# Fitting a minibinder to the strands and loops of a DUF35 protein

How does a helix grip a surface on which oily and polar groups sit side by side? Our target, a DUF35 domain-containing protein from Natrialbaceae, presents strands and loops that mix isoleucine, valine and aromatic rings with serine, threonine and glutamine. Covering the hydrocarbon releases water favorably, but a polar group buried along with it needs a new partner.

The binder has 67 residues and meets this surface mainly with two helices. Every structure and outcome here is a computational prediction, and none comes from an experiment.

Target sequence: MQPWFVDFAEGIDDGDPIYLACAECGSTALPPRTVCPECGTRTLEERSLAETATVTASTTIFSSIPEFADETPYTVVIAAFDEGVQLTGQLRGADEVDRGESVTVNVEERGDDEWLITFSPTD

Starting binder: MESKPVFERFLEKVLDKFKATDAKFFKSKDGKERKRLDKRLNRLERLIHRLMAEEDPTEEDLKEILQ

Each step makes its substitutions in the incumbent, the best binder so far, and is judged against it.

## 1. p.Lys4Gln + p.His49Met

We begin with p.Lys4Gln + p.His49Met, which comes out behind in the prediction. In the starting binder, Lys4 of helix 1 has no stable partner, while His49 of helix 2 lies against the target's Phe68 and Tyr74 and hydrogen bonds to that tyrosine. Methionine would replace such a bond poorly. However, the variant cannot be placed reliably on the target, and we cannot blame either substitution alone. Both are dropped.

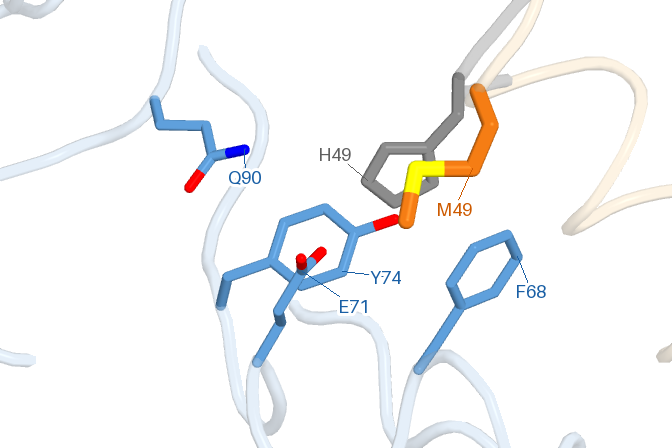
Binder p.His49Met, with the old side chain gray, the new one orange, and target Phe68, Glu71, Tyr74 and Gln90 blue. Each close-up shows one of several predicted models, with close polar atoms joined by dashes; the discussion ignores those that don't recur across predictions.

## 2. p.Leu15Met

The substitution p.Leu15Met comes out about level. From helix 1, Leu15 rests on target Thr59 and Ile78. Flexible methionine also reaches Ala57, Ser58 and Val76, while binder Met52 loses touch with target Thr88. The wider reach brings no net gain, so leucine stays.

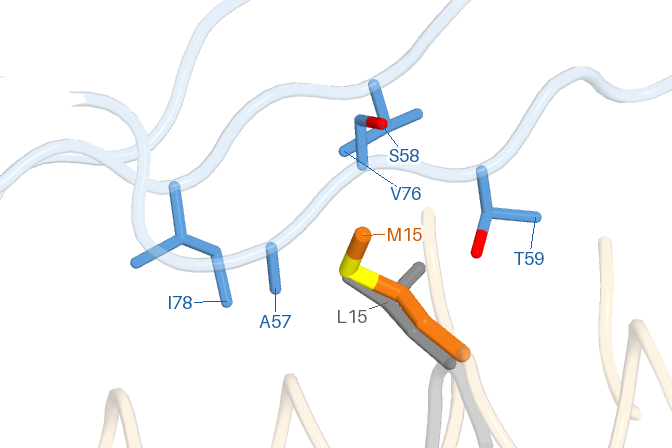
Binder p.Leu15Met beside target Ala57, Ser58, Thr59, Val76 and Ile78.

## 3. p.Asp38Arg

The calculation favors p.Asp38Arg. Aspartate at this helix 2 position makes no lasting contact, whereas arginine hydrogen bonds to both the backbone and the side chain of Ser63 in a target loop. A long side chain tipped with donors can apparently span a gap that a short carboxylate cannot. Arg38 is carried forward.

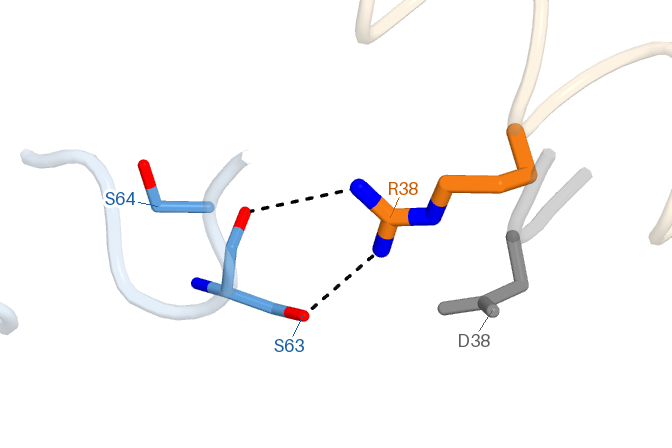
Binder p.Asp38Arg with target Ser63 and Ser64.

## 4. p.Asp22Gln + p.Glu54Gly

Together, p.Asp22Gln + p.Glu54Gly come out ahead in the prediction, and both are kept. In helix 1, the unengaged Asp22 becomes a glutamine that hydrogen bonds to the target backbone at Thr60 and Phe62 and leans on Phe62. Binder Phe26 now meets that phenylalanine too.

In the binder's loop, Glu54 lies against target Trp4, Phe5 and Leu87, while glycine only grazes Gln2, Trp4 and Phe5. The new backbone bonds are a tempting explanation, but a freer loop or reduced negative charge could also matter, and the pair is never separated.

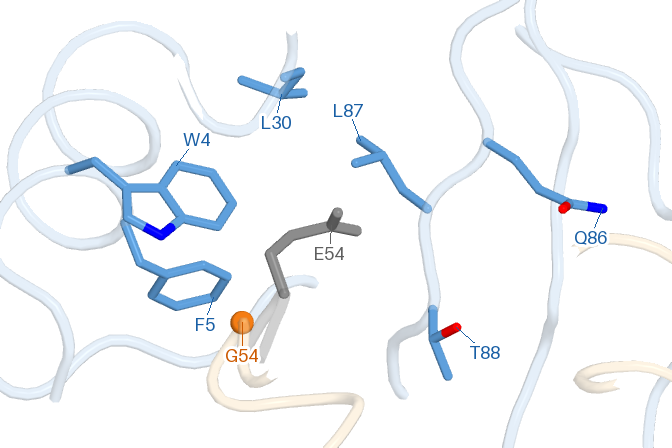
Binder p.Glu54Gly near target Trp4, Phe5 and Leu87.

## 5. p.Arg46Leu

With p.Arg46Leu, the prediction is essentially unchanged. Either side chain reaches from helix 2 to target Ile65. The starting design's salt bridge from Arg46 to target Glu67 is already absent in the incumbent, which may be why the charge is dispensable. Arg46 remains.

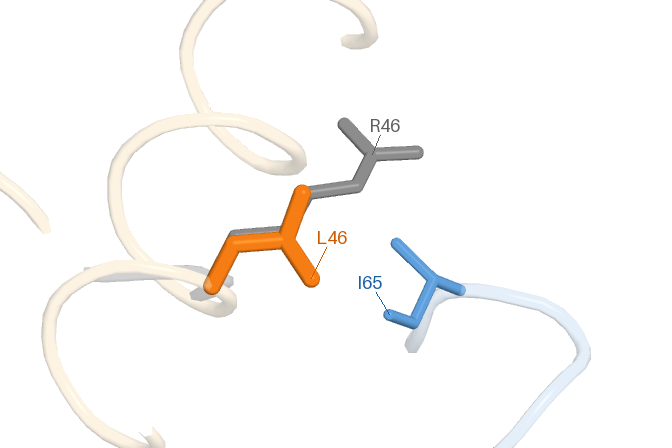
Binder p.Arg46Leu next to target Ile65.

## 6. p.Ile48Arg

The substitution p.Ile48Arg is expected to hurt. Ile48 in helix 2 covers target Val76, and arginine keeps that contact while adding a hydrogen bond to Tyr74. Over in helix 1, though, Leu15 slips off target Ala57 and Ser58, and Lys19 loses its bond to the Ser58 backbone. Fitting a long, charged group beside a hydrophobic patch plausibly costs more than the new bond returns. We keep isoleucine.

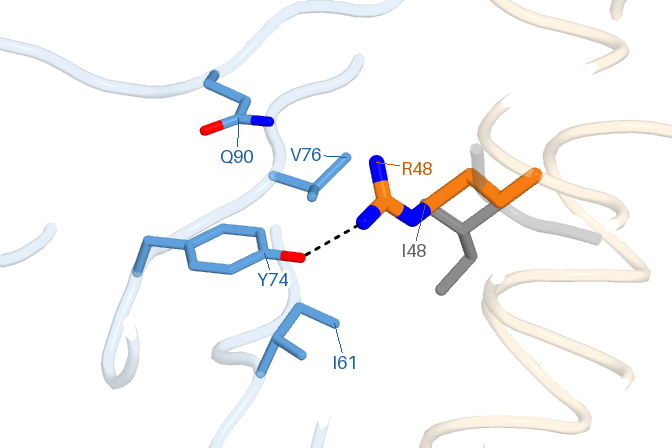
Binder p.Ile48Arg among target Ile61, Tyr74, Val76 and Gln90.

## 7. p.Leu15Phe + p.Arg38Gln

The pair p.Leu15Phe + p.Arg38Gln roughly ties with the incumbent and is not adopted. Phenylalanine extends leucine's footprint to target Val77 and Thr88. Glutamine holds the hydrogen bond to the side chain of target Ser63 but gives up the one to its backbone. The substitutions might each be neutral or might cancel, and this step alone cannot tell us which.

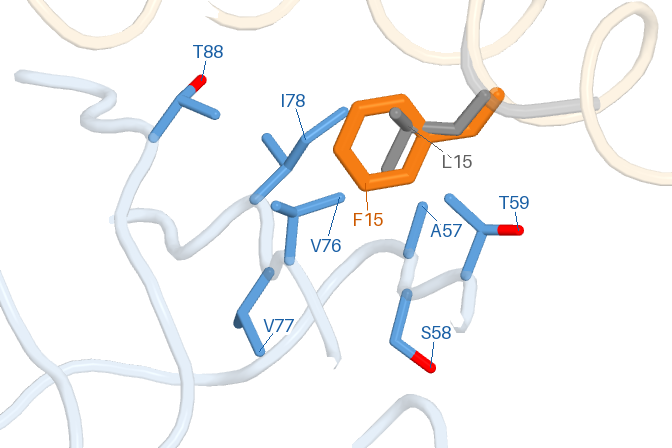
Binder p.Leu15Phe over target Ala57 to Thr59, Val76 to Ile78, and Thr88.

## 8. p.Lys19Val

The calculation disfavors p.Lys19Val. Lys19 in helix 1 lies along target Thr59 and donates a hydrogen bond to the backbone of Ser58. Valine preserves only the Thr59 contact. Binder Leu15 also lets go of target Ala57 and Ser58, and binder Ile48 leaves Val76. The lysine, which stays, may help seat the whole helix, and valine's weak helix preference could add to the penalty.

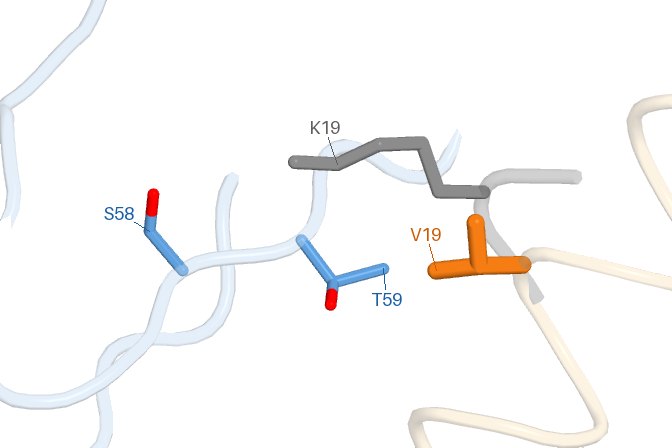
Binder p.Lys19Val beside target Ser58 and Thr59.

## 9. p.Leu11Lys

Next, p.Leu11Lys is expected to help. In the incumbent, Leu11 of helix 1 touches target Gln86, a polar neighbor. Lysine hydrogen bonds to that residue's backbone, and binder Met52 regains a contact with target Gln90. This spot seems better served by a donor than by hydrocarbon alone, and Lys11 joins the incumbent.

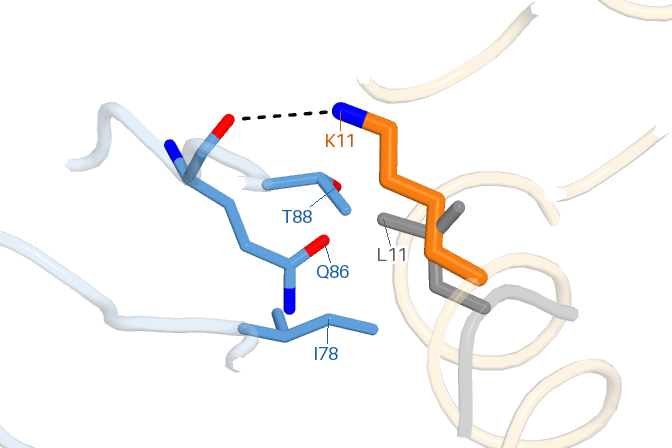
Binder p.Leu11Lys with target Ile78, Gln86 and Thr88.

## 10. p.Leu15Val

The substitution p.Leu15Val is neither favored nor disfavored. The smaller valine still covers target Ala57, Ser58, Thr59 and Ile78 but falls short of Val76, while binder Phe18 picks up Thr59. Notice that binder Lys19 loses its Ser58 bond here without an evident penalty, so that bond alone probably does not explain step 8. Leucine is retained.

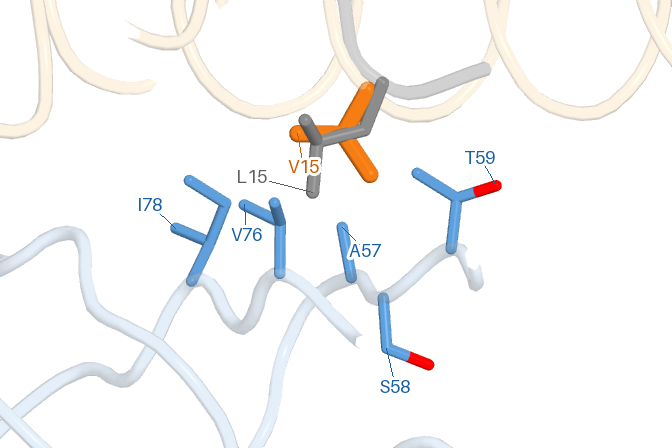
Binder p.Leu15Val facing target Ala57, Ser58, Thr59, Val76 and Ile78.

## 11. p.Glu45Ile

In the prediction, p.Glu45Ile comes out ahead. Glu45 in helix 2 sits against target Ile61, Ser64 and Ile65, with hydrogen bonds to Ser64, Tyr74 and the Ile65 backbone. Isoleucine surrenders all those bonds and simply nestles against Ser64 and Ile65. Stripping water from a carboxylate is expensive, and a reasonable inference is that the bonds do not repay the cost in this partly oily setting. Ile45 goes forward.

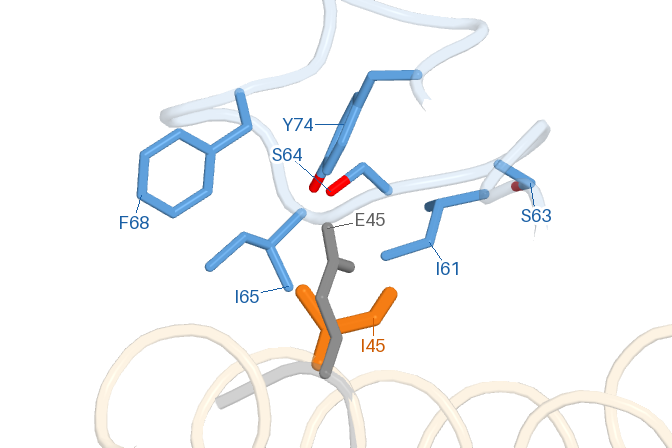
Binder p.Glu45Ile amid target Ile61, Ser64, Ile65 and Tyr74.

## 12. p.Met52Tyr

With p.Met52Tyr, the design comes out far behind in the prediction. Met52 in helix 2 lies across target Val76, Thr88, Gly89 and Gln90. Tyrosine keeps all of these, adds Leu116 and hydrogen bonds to Gln90, so the contacts do not explain the large loss. Perhaps a rigid ring fits badly where a pliable chain can settle. Methionine stays.

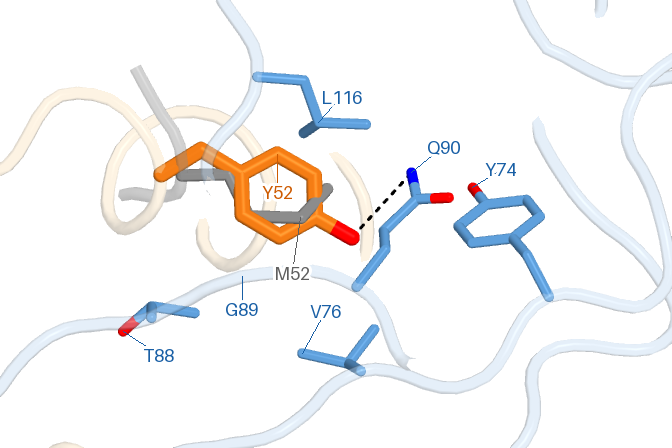
Binder p.Met52Tyr against target Val76, Thr88, Gly89, Gln90 and Leu116.

## 13. p.Glu8Met

The calculation is about indifferent to p.Glu8Met. Glu8 in helix 1 rests against target Gln86, whereas the methionine hydrogen bonds to Gln86 through its own backbone. That bond requires no particular side chain, which suggests that methionine itself adds little. The incumbent stands.

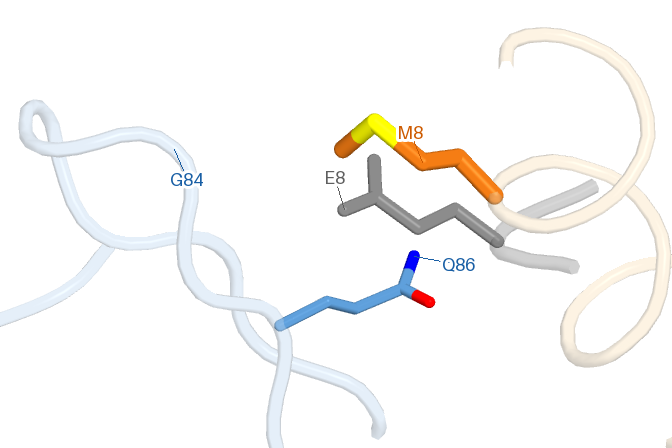
Binder p.Glu8Met near target Gly84 and Gln86.

## 14. p.Lys4Ser

The substitution p.Lys4Ser leaves the prediction about where it is. Neither residue, early in helix 1, holds on to the target, and Lys4 remains. This tolerance points suspicion toward p.His49Met in step 1, although serine is an imperfect stand-in for glutamine.

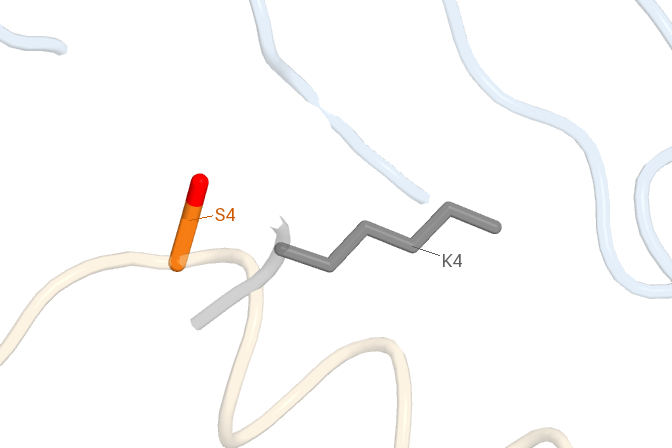
Binder p.Lys4Ser, with the old binder laid onto the new pose and no target residue near enough to draw.

## 15. p.Glu12Tyr

The substitution p.Glu12Tyr is favored by the calculation and enters the incumbent. Glu12 in helix 1 hydrogen bonds to target Thr56 and touches Ala57. Tyrosine preserves both interactions, lies against Thr56 and Ile78, and bonds to Gln86. Nearby, binder Lys4 now bonds to the backbone of target Gly84, and binder Lys11 to the Gln86 side chain. Tyrosine seems to suit this mixed patch, with a ring for the hydrocarbon and a hydroxyl for the polar groups.

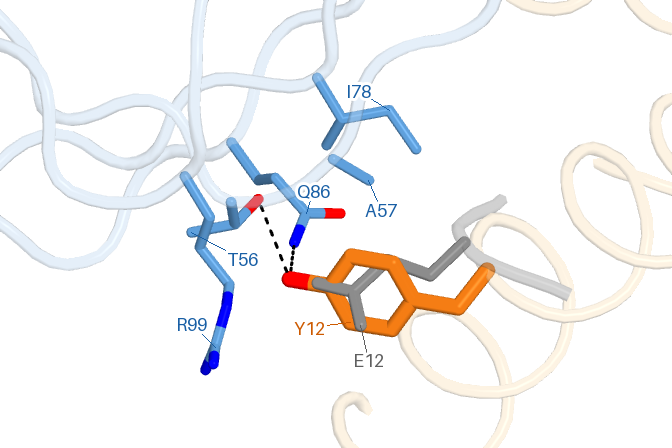
Binder p.Glu12Tyr with target Thr56, Ala57, Ile78 and Gln86.

## 16. p.Ile48Leu

For p.Ile48Leu, the predicted result is close to a draw. Leucine loses isoleucine's contact with target Val76 and only brushes Ile61. Set beside step 6, this suggests that staying nonpolar and modest in size matters more here than the exact contact. Ile48 is kept.

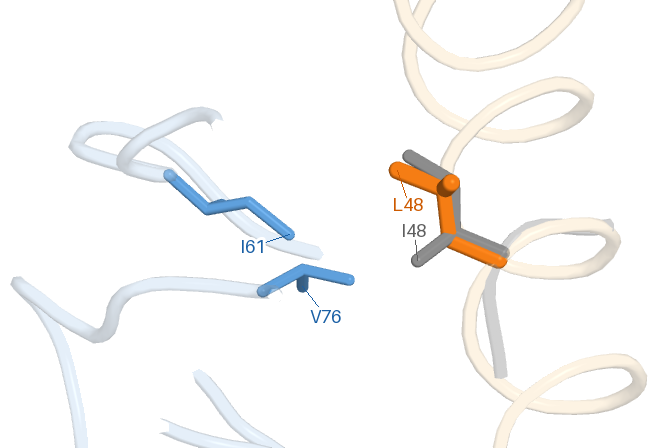
Binder p.Ile48Leu near target Ile61 and Val76.

## 17. p.Leu15Phe

On its own, p.Leu15Phe comes out about even. The ring adds target Val76, Val77 and Thr88 to the surface that leucine covers. As with methionine, extra coverage earns nothing evident, so leucine presumably does enough already, and it stays.

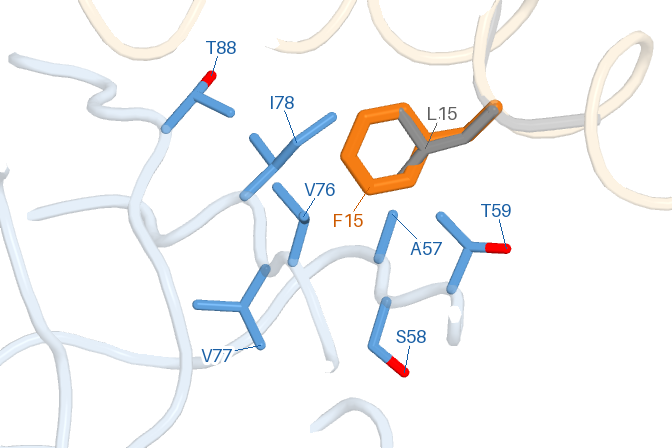
Binder p.Leu15Phe alongside target Ala57 to Thr59, Val76 to Ile78, and Thr88.

## The resulting design

The best design overall is the incumbent from step 15, carrying p.Leu11Lys + p.Glu12Tyr + p.Asp22Gln + p.Asp38Arg + p.Glu45Ile + p.Glu54Gly. It comes out far ahead of the start in the prediction, and its interface is modelled with confidence.

Final binder: MESKPVFERFKYKVLDKFKATQAKFFKSKDGKERKRLRKRLNRLIRLIHRLMAGEDPTEEDLKEILQ

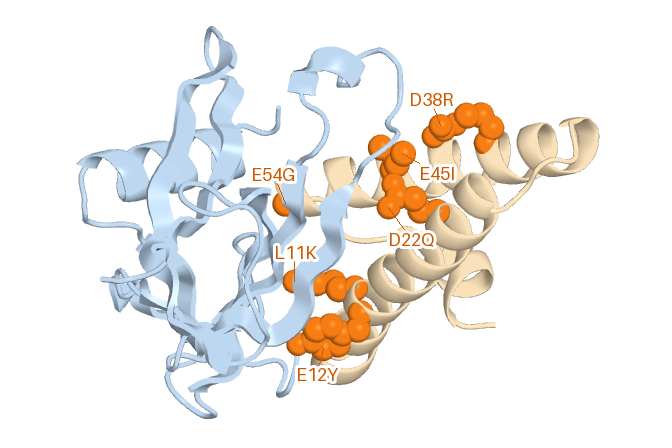
The whole final complex, with the target pale blue, the binder pale orange, and side chains that differ from the start as orange spheres.

## What this target wants

The predictions favor a nonpolar center, with binder Leu15, Phe18, Ile45, Ile48 and Met52 covering the target around Thr59, Ile61, Ile65, Val76 and Ile78. Binder position 15 accepts hydrophobic residues from valine to phenylalanine, and position 48 takes isoleucine or leucine. At position 45, isoleucine is preferred even to a well-bonded glutamate.

Around that center, they favor long side chains that donate hydrogen bonds. Binder Lys11, Lys19 and Arg38 reach the target backbone at Gln86, Ser58 and Ser63, respectively, while Tyr12 supplies both a ring and a hydroxyl. Binder Gln22 and His49 also make polar links, though neither is tested alone.

The calculations argue against arginine at binder position 48, valine at 19 and, most strongly, tyrosine in place of the flexible Met52. Added contacts are a poor guide on this surface, where predicted binding seems to depend more on whether each side chain's shape and polarity suit the patch beneath it.